# Designing a minibinder against the copper chaperone PCu(A)C

The target was the Campylobacter copper chaperone PCu(A)C, or possibly one domain of it. Its site combined strands bearing methionines, histidines and lysines with loops rich in proline, glycine and small hydrophobic residues.

Target sequence: MKSKFLALSLLAASLGFANAADIEIVDIYAKATPPGAKNTALFFDIKNNTDKPVKLVGASSPAAATGEIHTHKEVDGMKKMVQIENIEVPAMGEANLKPGGLHVMLMNIKAPIKEGDKLDATLEFDNGQKLELKDIVAKAVVAKKDGEHGHDHGGHHKH

Starting binder, a helical protein of 64 residues: EFTEKEKKKFKKLLLKLLDKYPQADDDFVEAFDYDGKEAFDELIEYYKEELPEVYKIAIEVMNQ

This is the structural model for those sequences.
Amino acid sequence: MKSKFLALSLLAASLGFANAADIEIVDIYAKATPPGAKNTALFFDIKNNTDKPVKLVGASSPAAATGEIHTHKEVDGMKKMVQIENIEVPAMGEANLKPGGLHVMLMNIKAPIKEGDKLDATLEFDNGQKLELKDIVAKAVVAKKDGEHGHDHGGHHKH
Amino acid sequence: EFTEKEKKKFKKLLLKLLDKYPQADDDFVEAFDYDGKEAFDELIEYYKEELPEVYKIAIEVMNQ
């Protein structure tokens, strides 16, 4: 009798190896922190390449004490940051984490984060997956319109 | 430690930043709610070099 056990083992190994493409994190960066800031943020897109919805439910980083999932709500014409439990990503869909919208907040950073600095993070999903992201680059604040990125600081031009 | 006048100015500042400068809006919300007045004032000065239009808006609003 040929062993069905052996064929199943090979199939499971193949599926495990391809698992890295099920959820993709695209264009991730961290916010460089202004002076006196106690927190920073991660911005990225989540692509769900599976036929089932998934939820981002947690985040952490060695650079901070805790990670939280946030959005913005308008209250009396003023925007406020509020913590939420998760971000749902539709089957074969995406979620976008951008300034002024959804984001991961890294709370109580251990040191100021400068433009060009790198940090690591872990994202946790409700399907049990944990995605480790290495060497996330910190970027300075940019205007909604391009024009302030790469600002050379007229007064700081070497002279 | 913000006065009621300062809270009203802060709300006006956020309304002016809301759609065009979402990251600056977020930074000022954090400074106001979590980091404190010294960090808020430092944030205004930080923007003088980083994004001068935000600095000009903040000075205009907070000094009125």
């Amino acid at each position: 009798m040929k062993s069905k056990f052996l064929a199943l083992s090979l199939l499971a190994a193949s599926l495990g190896f391809a698992n890295a493409a099920d959820i993709e994190i695209v264009d991730i960066y961290a916010k460089a922190t202004p002076p006196g800031a106690k927190n920073t943020a991660l911005f990225f897109d989540i692509k769900n390449n599976t036929d089932k919805p998934v939820k981002l439910v947690g985040a952490s980083s060695p650079a901070a004490a805790t990670g939280e999932i946030h959005t913005h709500k308008e209250v009396d014409g003023m925007k406020k940051m509020v913590q939420i439990e998760n971000i749902e990503v539709p089957a074969m869909g995406e979620a976008n984490l951008k300034p002024g919208g959804l984001h991961v907040m890294l709370m109580n950073i251990k040191a100021p984060i400068k433009e060009g600095d790198k940090l690591d993070a872990t994202l946790e999903f409700d399907n049990g997956q944990k995605l480790e992201l290495k060497d996330i680059v910190a970027k300075a604040v940019v205007a909604k319109k391009d024009g302030e990125h790469g600002h050379d600081h007229g007064g700081h031009h070497k002279h | 430690e913000f006065t009621e006048k300062e809270k009203k100015k802060f709300k006006k500042l956020l309304l002016k930043l809301l759609d065009k400068y979402p990251q600056a809006d977020d930074d000022f919300v954090e400074a106001f709610d979590y980091d404190g007045k010294e960090a808020f004032d430092e944030l205004i000065e930080y923007y003088k070099e980083e994004l001068p239009e935000v600095y000009k808006i903040a000075i205009e609003v907070m000094n009125q």

Each mutant was ranked against the reference, the best design up to that point. All structures and outcomes were computed predictions, untested by experiment.

1. Y46I appeared to impair predicted binding. In the starting binder, Y46 on helix 3 lay against target P34 and P35, whereas the mutant could not be placed reliably. Aromatic rings stack well on proline, and the shorter, branched isoleucine probably could not replace that surface.

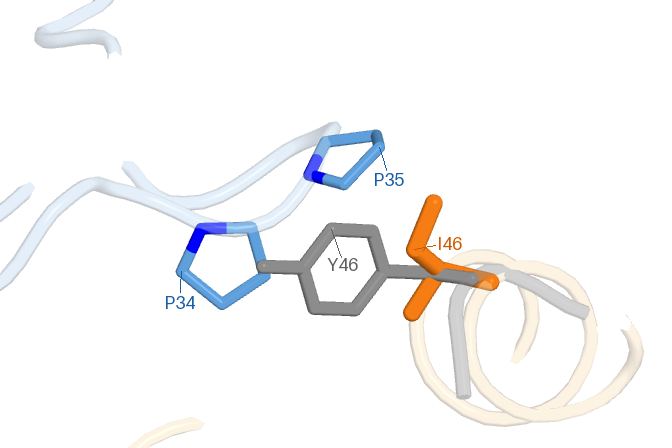
Y46I beside target P34 and P35, with the old side chain gray, the new one orange and target residues blue. Dashes in these pictures mark polar contacts in a single prediction; only those that persist from model to model count as bonds in the text.

2. My guess from the prediction was that L14W with Y46I weakened binding greatly. Binder L14, on helix 1, had only grazed target M78 and K79, and again no trustworthy pose emerged. The drop exceeded that of Y46I alone, suggesting that the bulky tryptophan added a cost.

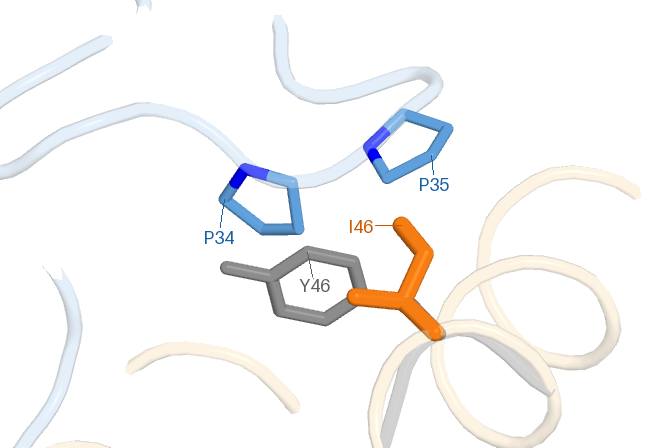
Y46I near target P34 and P35, with the mutant laid onto the earlier design's pose.

3. The predicted effect of D33Q on binding was strongly positive. The helix 2 aspartate had made no lasting contact; glutamine rested against target K80 and M81 and hydrogen-bonded to the M81 backbone. Its longer, neutral side chain plausibly suited an exposed strand edge. Binder Y34 also gained contact with target M81, and binder Y47 with target V141. This mutant became the reference.

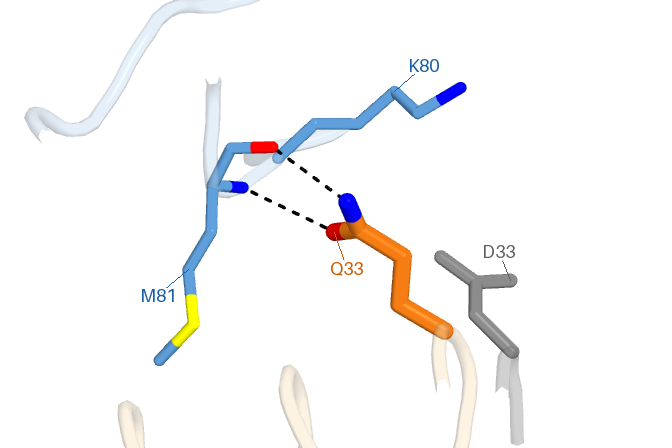
D33Q beside target K80 and M81.

4. For D25Q with V29F, both on helix 2, the computed verdict was very unfavorable. Position 25 traded its salt bridge with target K79 for a hydrogen bond to that residue's backbone. Phenylalanine kept valine's contacts with target K80 and M81, but binder E30 lost its hold on target N39. The larger ring may have displaced the helix, though neither substitution was tested alone.

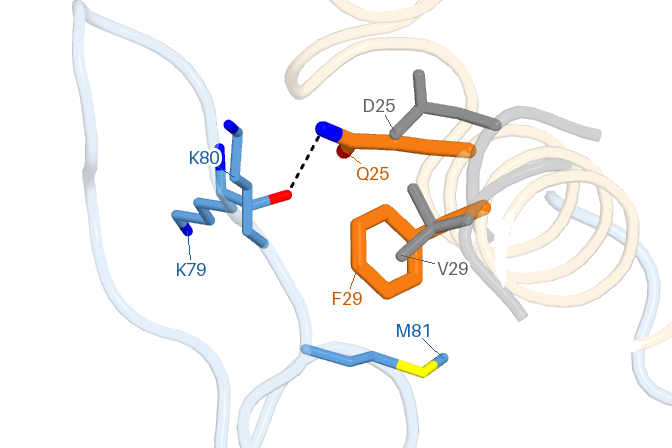
V29F and D25Q beside target K79, K80 and M81.

5. P22I with E50Y appeared to leave predicted binding about unchanged. Isoleucine preserved the contact with target P99. On helix 3, where glutamate had hardly reached the target, tyrosine met A140 and V142 and hydrogen-bonded to the V142 backbone. Lost packing by binder D26 and F32 may have offset this, and the reference stood.

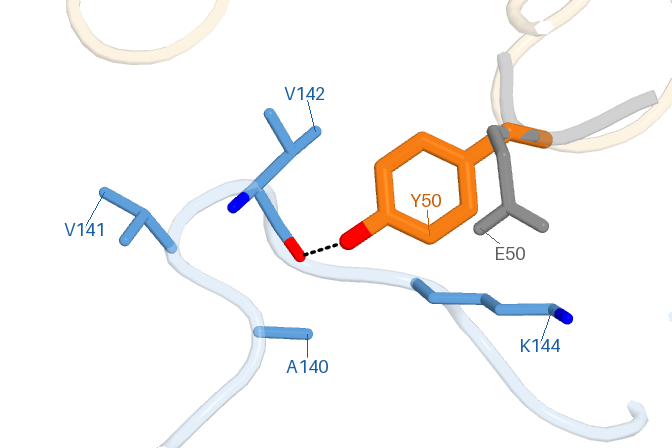
E50Y beside target A140, V141, V142 and K144.

6. My reading of the prediction was that Q23F with Y34N weakened binding sharply. Position 23 still touched target P99 and V141. Further along helix 2, Y34 had lain against target H70, M81, M105 and M107, while asparagine only skimmed K38 and N39. Removing a ring from this methionine-rich patch seemed the likelier cause, though the pair left that unproven.

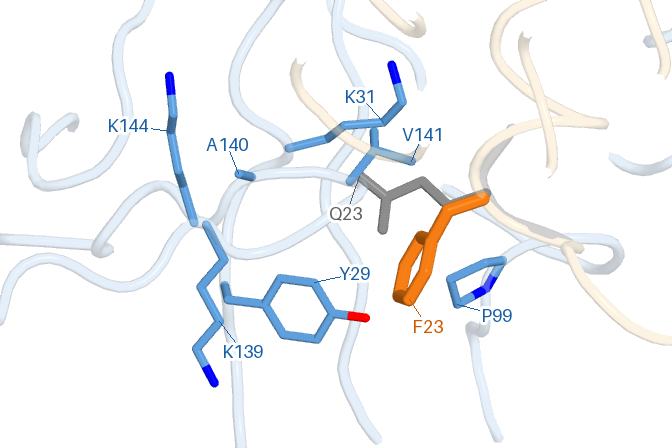
Q23F among target residues including Y29, K31, P99 and V141.

7. The modelled effect of V29D with Y46E was strongly negative. Aspartate hydrogen-bonded to the backbone of target M81 but gave up valine's contact with K80, and glutamate kept target P35 but lost P34. Both put charge where hydrophobic surface had packed, which probably cost more than the hydrogen bond repaid.

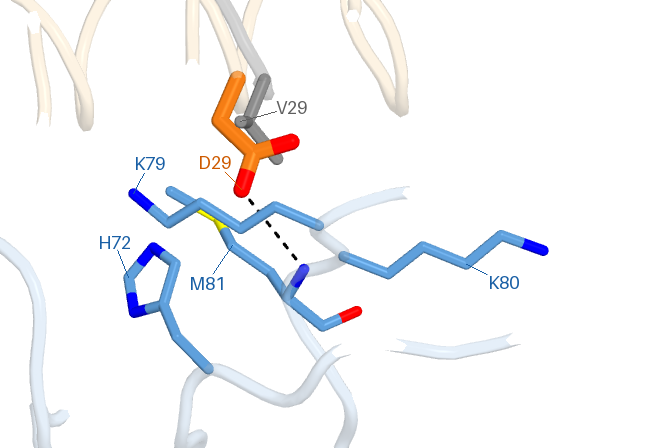
V29D beside target H72, K79, K80 and M81.

8. Looking at A24V with D27R, the predicted verdict was very unfavorable. On helix 2, valine reached target A143, where alanine had just brushed V141. Arginine lay against target P34, and the aspartate's salt bridge to target K31 was gone. Reversing a charge beside lysine was a plausible cause, although binder P22 and D26 also slipped off target P99.

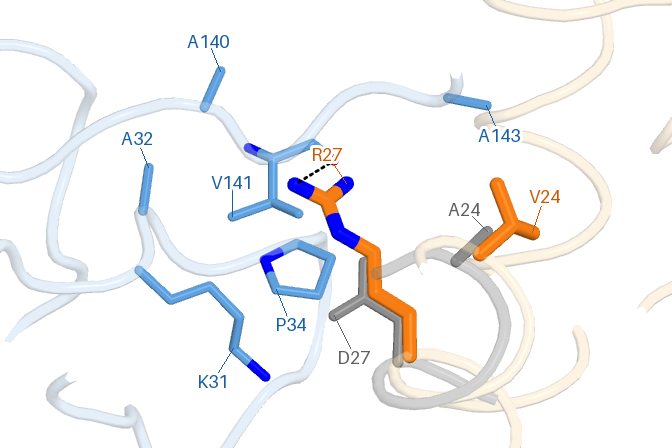
D27R and A24V near target K31, P34, V141 and A143.

9. A39H appeared to impair modelled binding. Both side chains, on helix 3, touched target G36, but binder Y34 lost its contact with target H70. A close approach to a loop glycine may have left room only for a small residue.

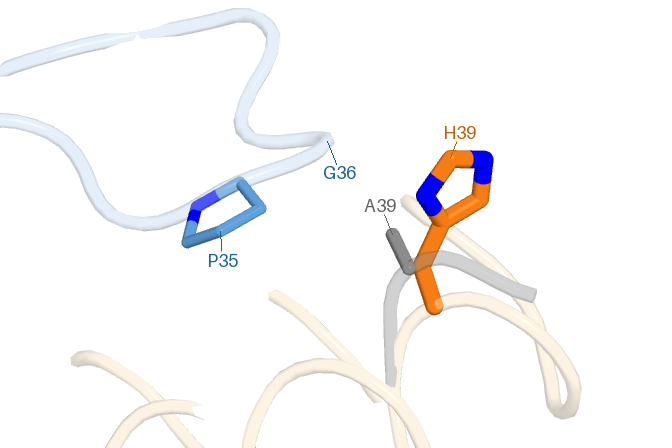
A39H beside target P35 and G36.

10. My guess from the model was that D35W weakened binding greatly. The helix 2 aspartate had sat against target A37 and K38, hydrogen-bonding to the K38 backbone. Tryptophan touched P34 and A37 without that bond, and binder E30 came away from target N39 and M105. This loop seemed to prefer a compact polar partner.

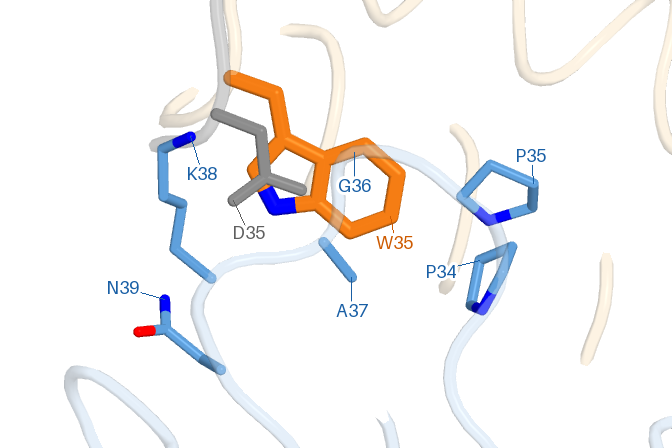
D35W beside the target stretch from P34 to N39.

11. The computed effect of L15D was roughly neutral. Neither leucine nor aspartate at this helix 1 position kept up any contact with the target, which fitted the result. The reference stayed as it was.

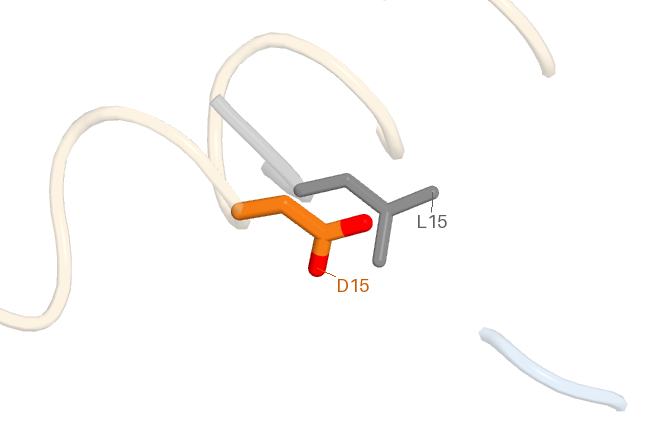
L15D, with no target residue near enough to be drawn.

12. For A24E, the predicted verdict was unfavorable. Like alanine, glutamate scarcely reached target V141, and it only brushed V142, so its own contacts explained little. As in mutant 8, binder P22 and D26 lost their packing against target P99, hinting that larger residues here disturbed the start of helix 2.

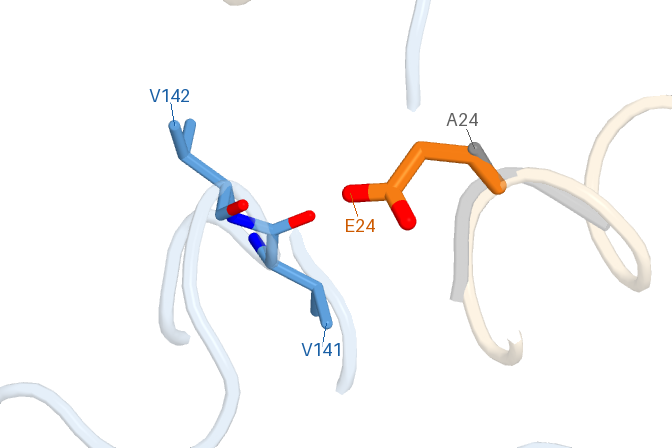
A24E beside target V141 and V142.

13. K11L with E50T appeared to impair predicted binding. On helix 1, leucine retained lysine's contact with target M78 but could not donate its hydrogen bond to the D76 backbone. Position 50 remained marginal, while binder F32 lost target M78 and binder Q33 lost target K80. The missing bond was a reasonable suspect, but was not isolated.

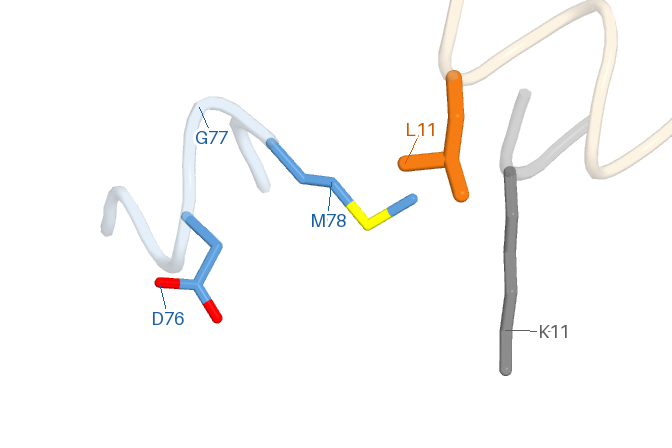
K11L beside target D76, G77 and M78.

14. My reading of the model was that V29A with E30R weakened binding. Alanine gave up most of valine's packing against target K80 and M81. Arginine touched target N39, T40, M81 and M105, but lacked glutamate's salt bridge to K31 and hydrogen bonds to N39. Either the smaller hydrophobic surface or the reversed charge could have been responsible.

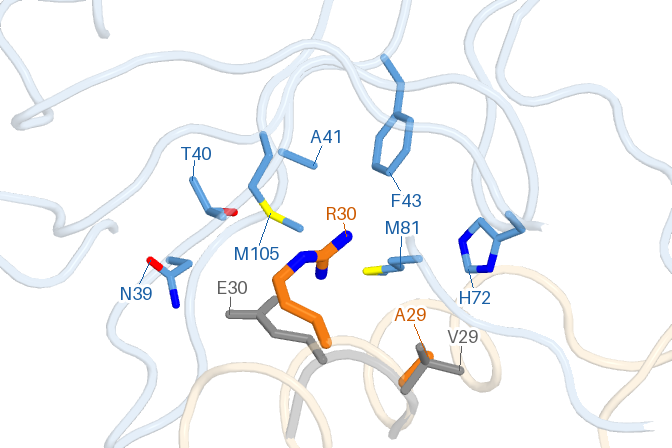
E30R and V29A near target N39, T40, H72, M81 and M105.

15. The predicted effect of Q23N with L43M was negative. Methionine on helix 3 kept leucine's contact with target P34. The shorter asparagine touched target V141 and V142 but no longer P99, which binder P22 and D26 also released. This suggested a poorer fit on that loop, without excluding a cost from L43M.

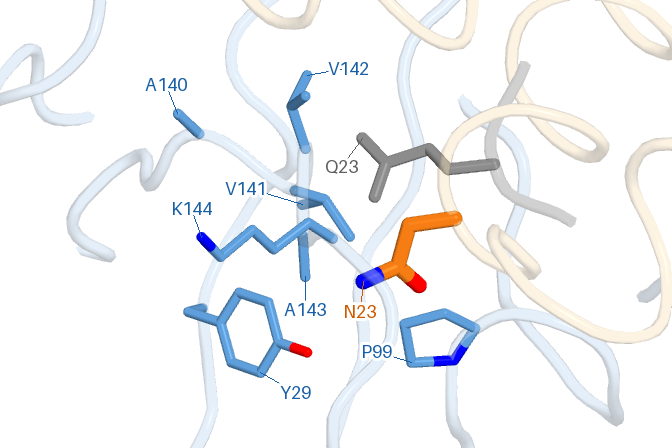
Q23N among target residues including P99, V141 and V142.

16. Looking at L15D with D25F, the computed verdict was favorable. Position 25 exchanged its salt bridge with target K79 for packing against H72, K79 and G100, while position 15, previously out of contact, took over the salt bridge. Since L15D alone had been neutral, the gain probably came from the ring or from the two cooperating. Both joined D33Q in the new reference.

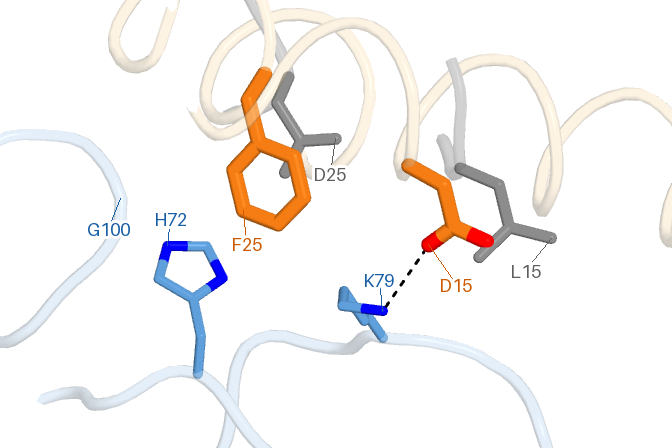
D25F and L15D beside target H72, K79 and G100.

17. My guess from the prediction was that F10I with E30S strengthened binding. Isoleucine on helix 1 met target M78, where phenylalanine had made no consistent contact. Serine touched target M81, giving up glutamate's salt bridge to K31 and hydrogen bonds to K38 and N39. That polar network was apparently dispensable here, though neither substitution could be credited alone. Both were carried forward.

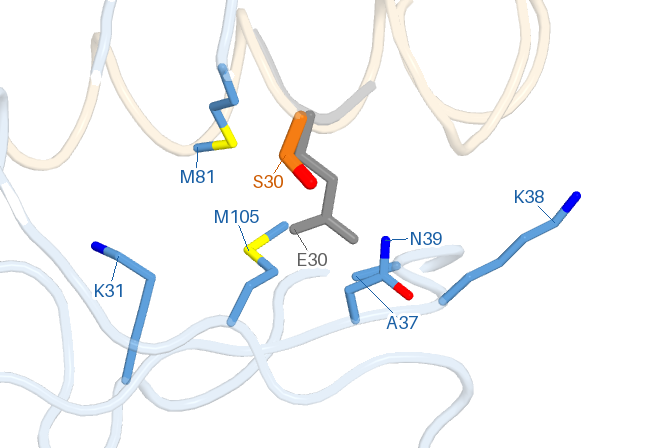
E30S near target K31, K38, N39, M81 and M105.

18. The modelled effect of V29M with D35G was strongly negative. Methionine kept target K80 and M81 while exchanging H72 for K79, and binder I10 lost target M78. Glycine abandoned the contact with target A37 and the bond to the K38 backbone. As in mutant 10, losing that anchor may have mattered, as may the extra length at position 29.

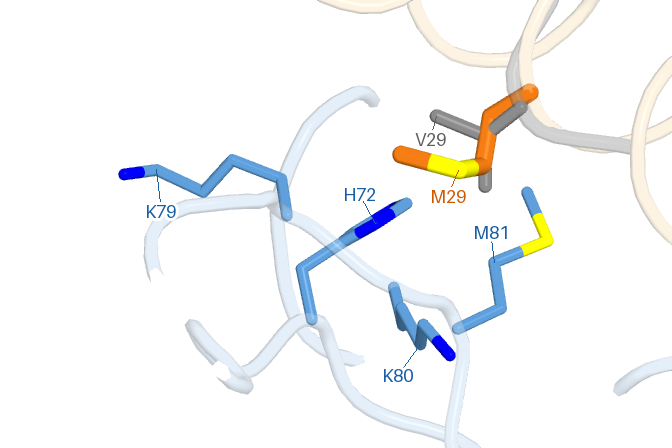
V29M beside target H72, K79, K80 and M81.

The best design of the series was mutant 17, carrying F10I, L15D, D25F, E30S and D33Q. It ranked far above the start, and its interface was predicted with confidence.

Final sequence: EFTEKEKKKIKKLLDKLLDKYPQAFDDFVSAFQYDGKEAFDELIEYYKEELPEVYKIAIEVMNQ

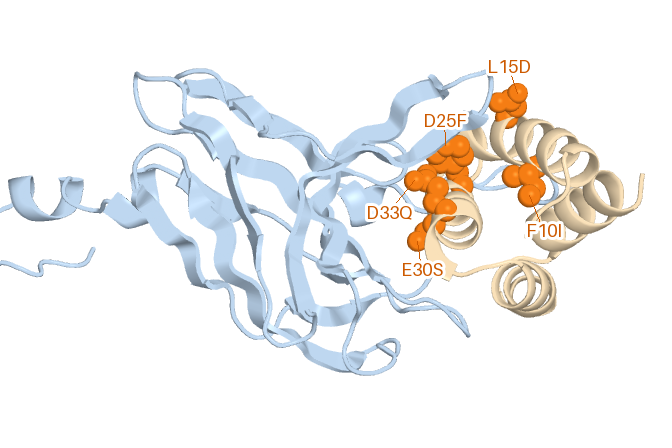
The final complex, with the target pale blue, the binder pale orange and side chains that differ from the start as orange spheres.

The predictions favored an interface carried mainly by binder helix 2. The clearest single gain was glutamine at 33, reaching the backbone of target M81. Around it, the best design placed valine at 29 against target K80 and M81, tyrosine at 34 on M105 and M107, and phenylalanine at 25 against H72 and K79, accompanied by aspartate at 15. Binder aspartates 26, 27 and 35 supplied polar anchors to target H72, K31 and the K38 backbone respectively, while binder P22 and Q23 covered target P99. Serine at 30 was favored together with isoleucine at 10. On the flanks, binder K11 bonded to the backbone of target D76, and an aromatic ring at 46 suited target P34 and P35.

The predictions argued against enlarging the binder's alanines at 24 and 39, removing the ring at 46, or replacing the aspartate at 35. Changes at 11, 23, 27, 29 and 34 also fared poorly, though they were tested only in pairs.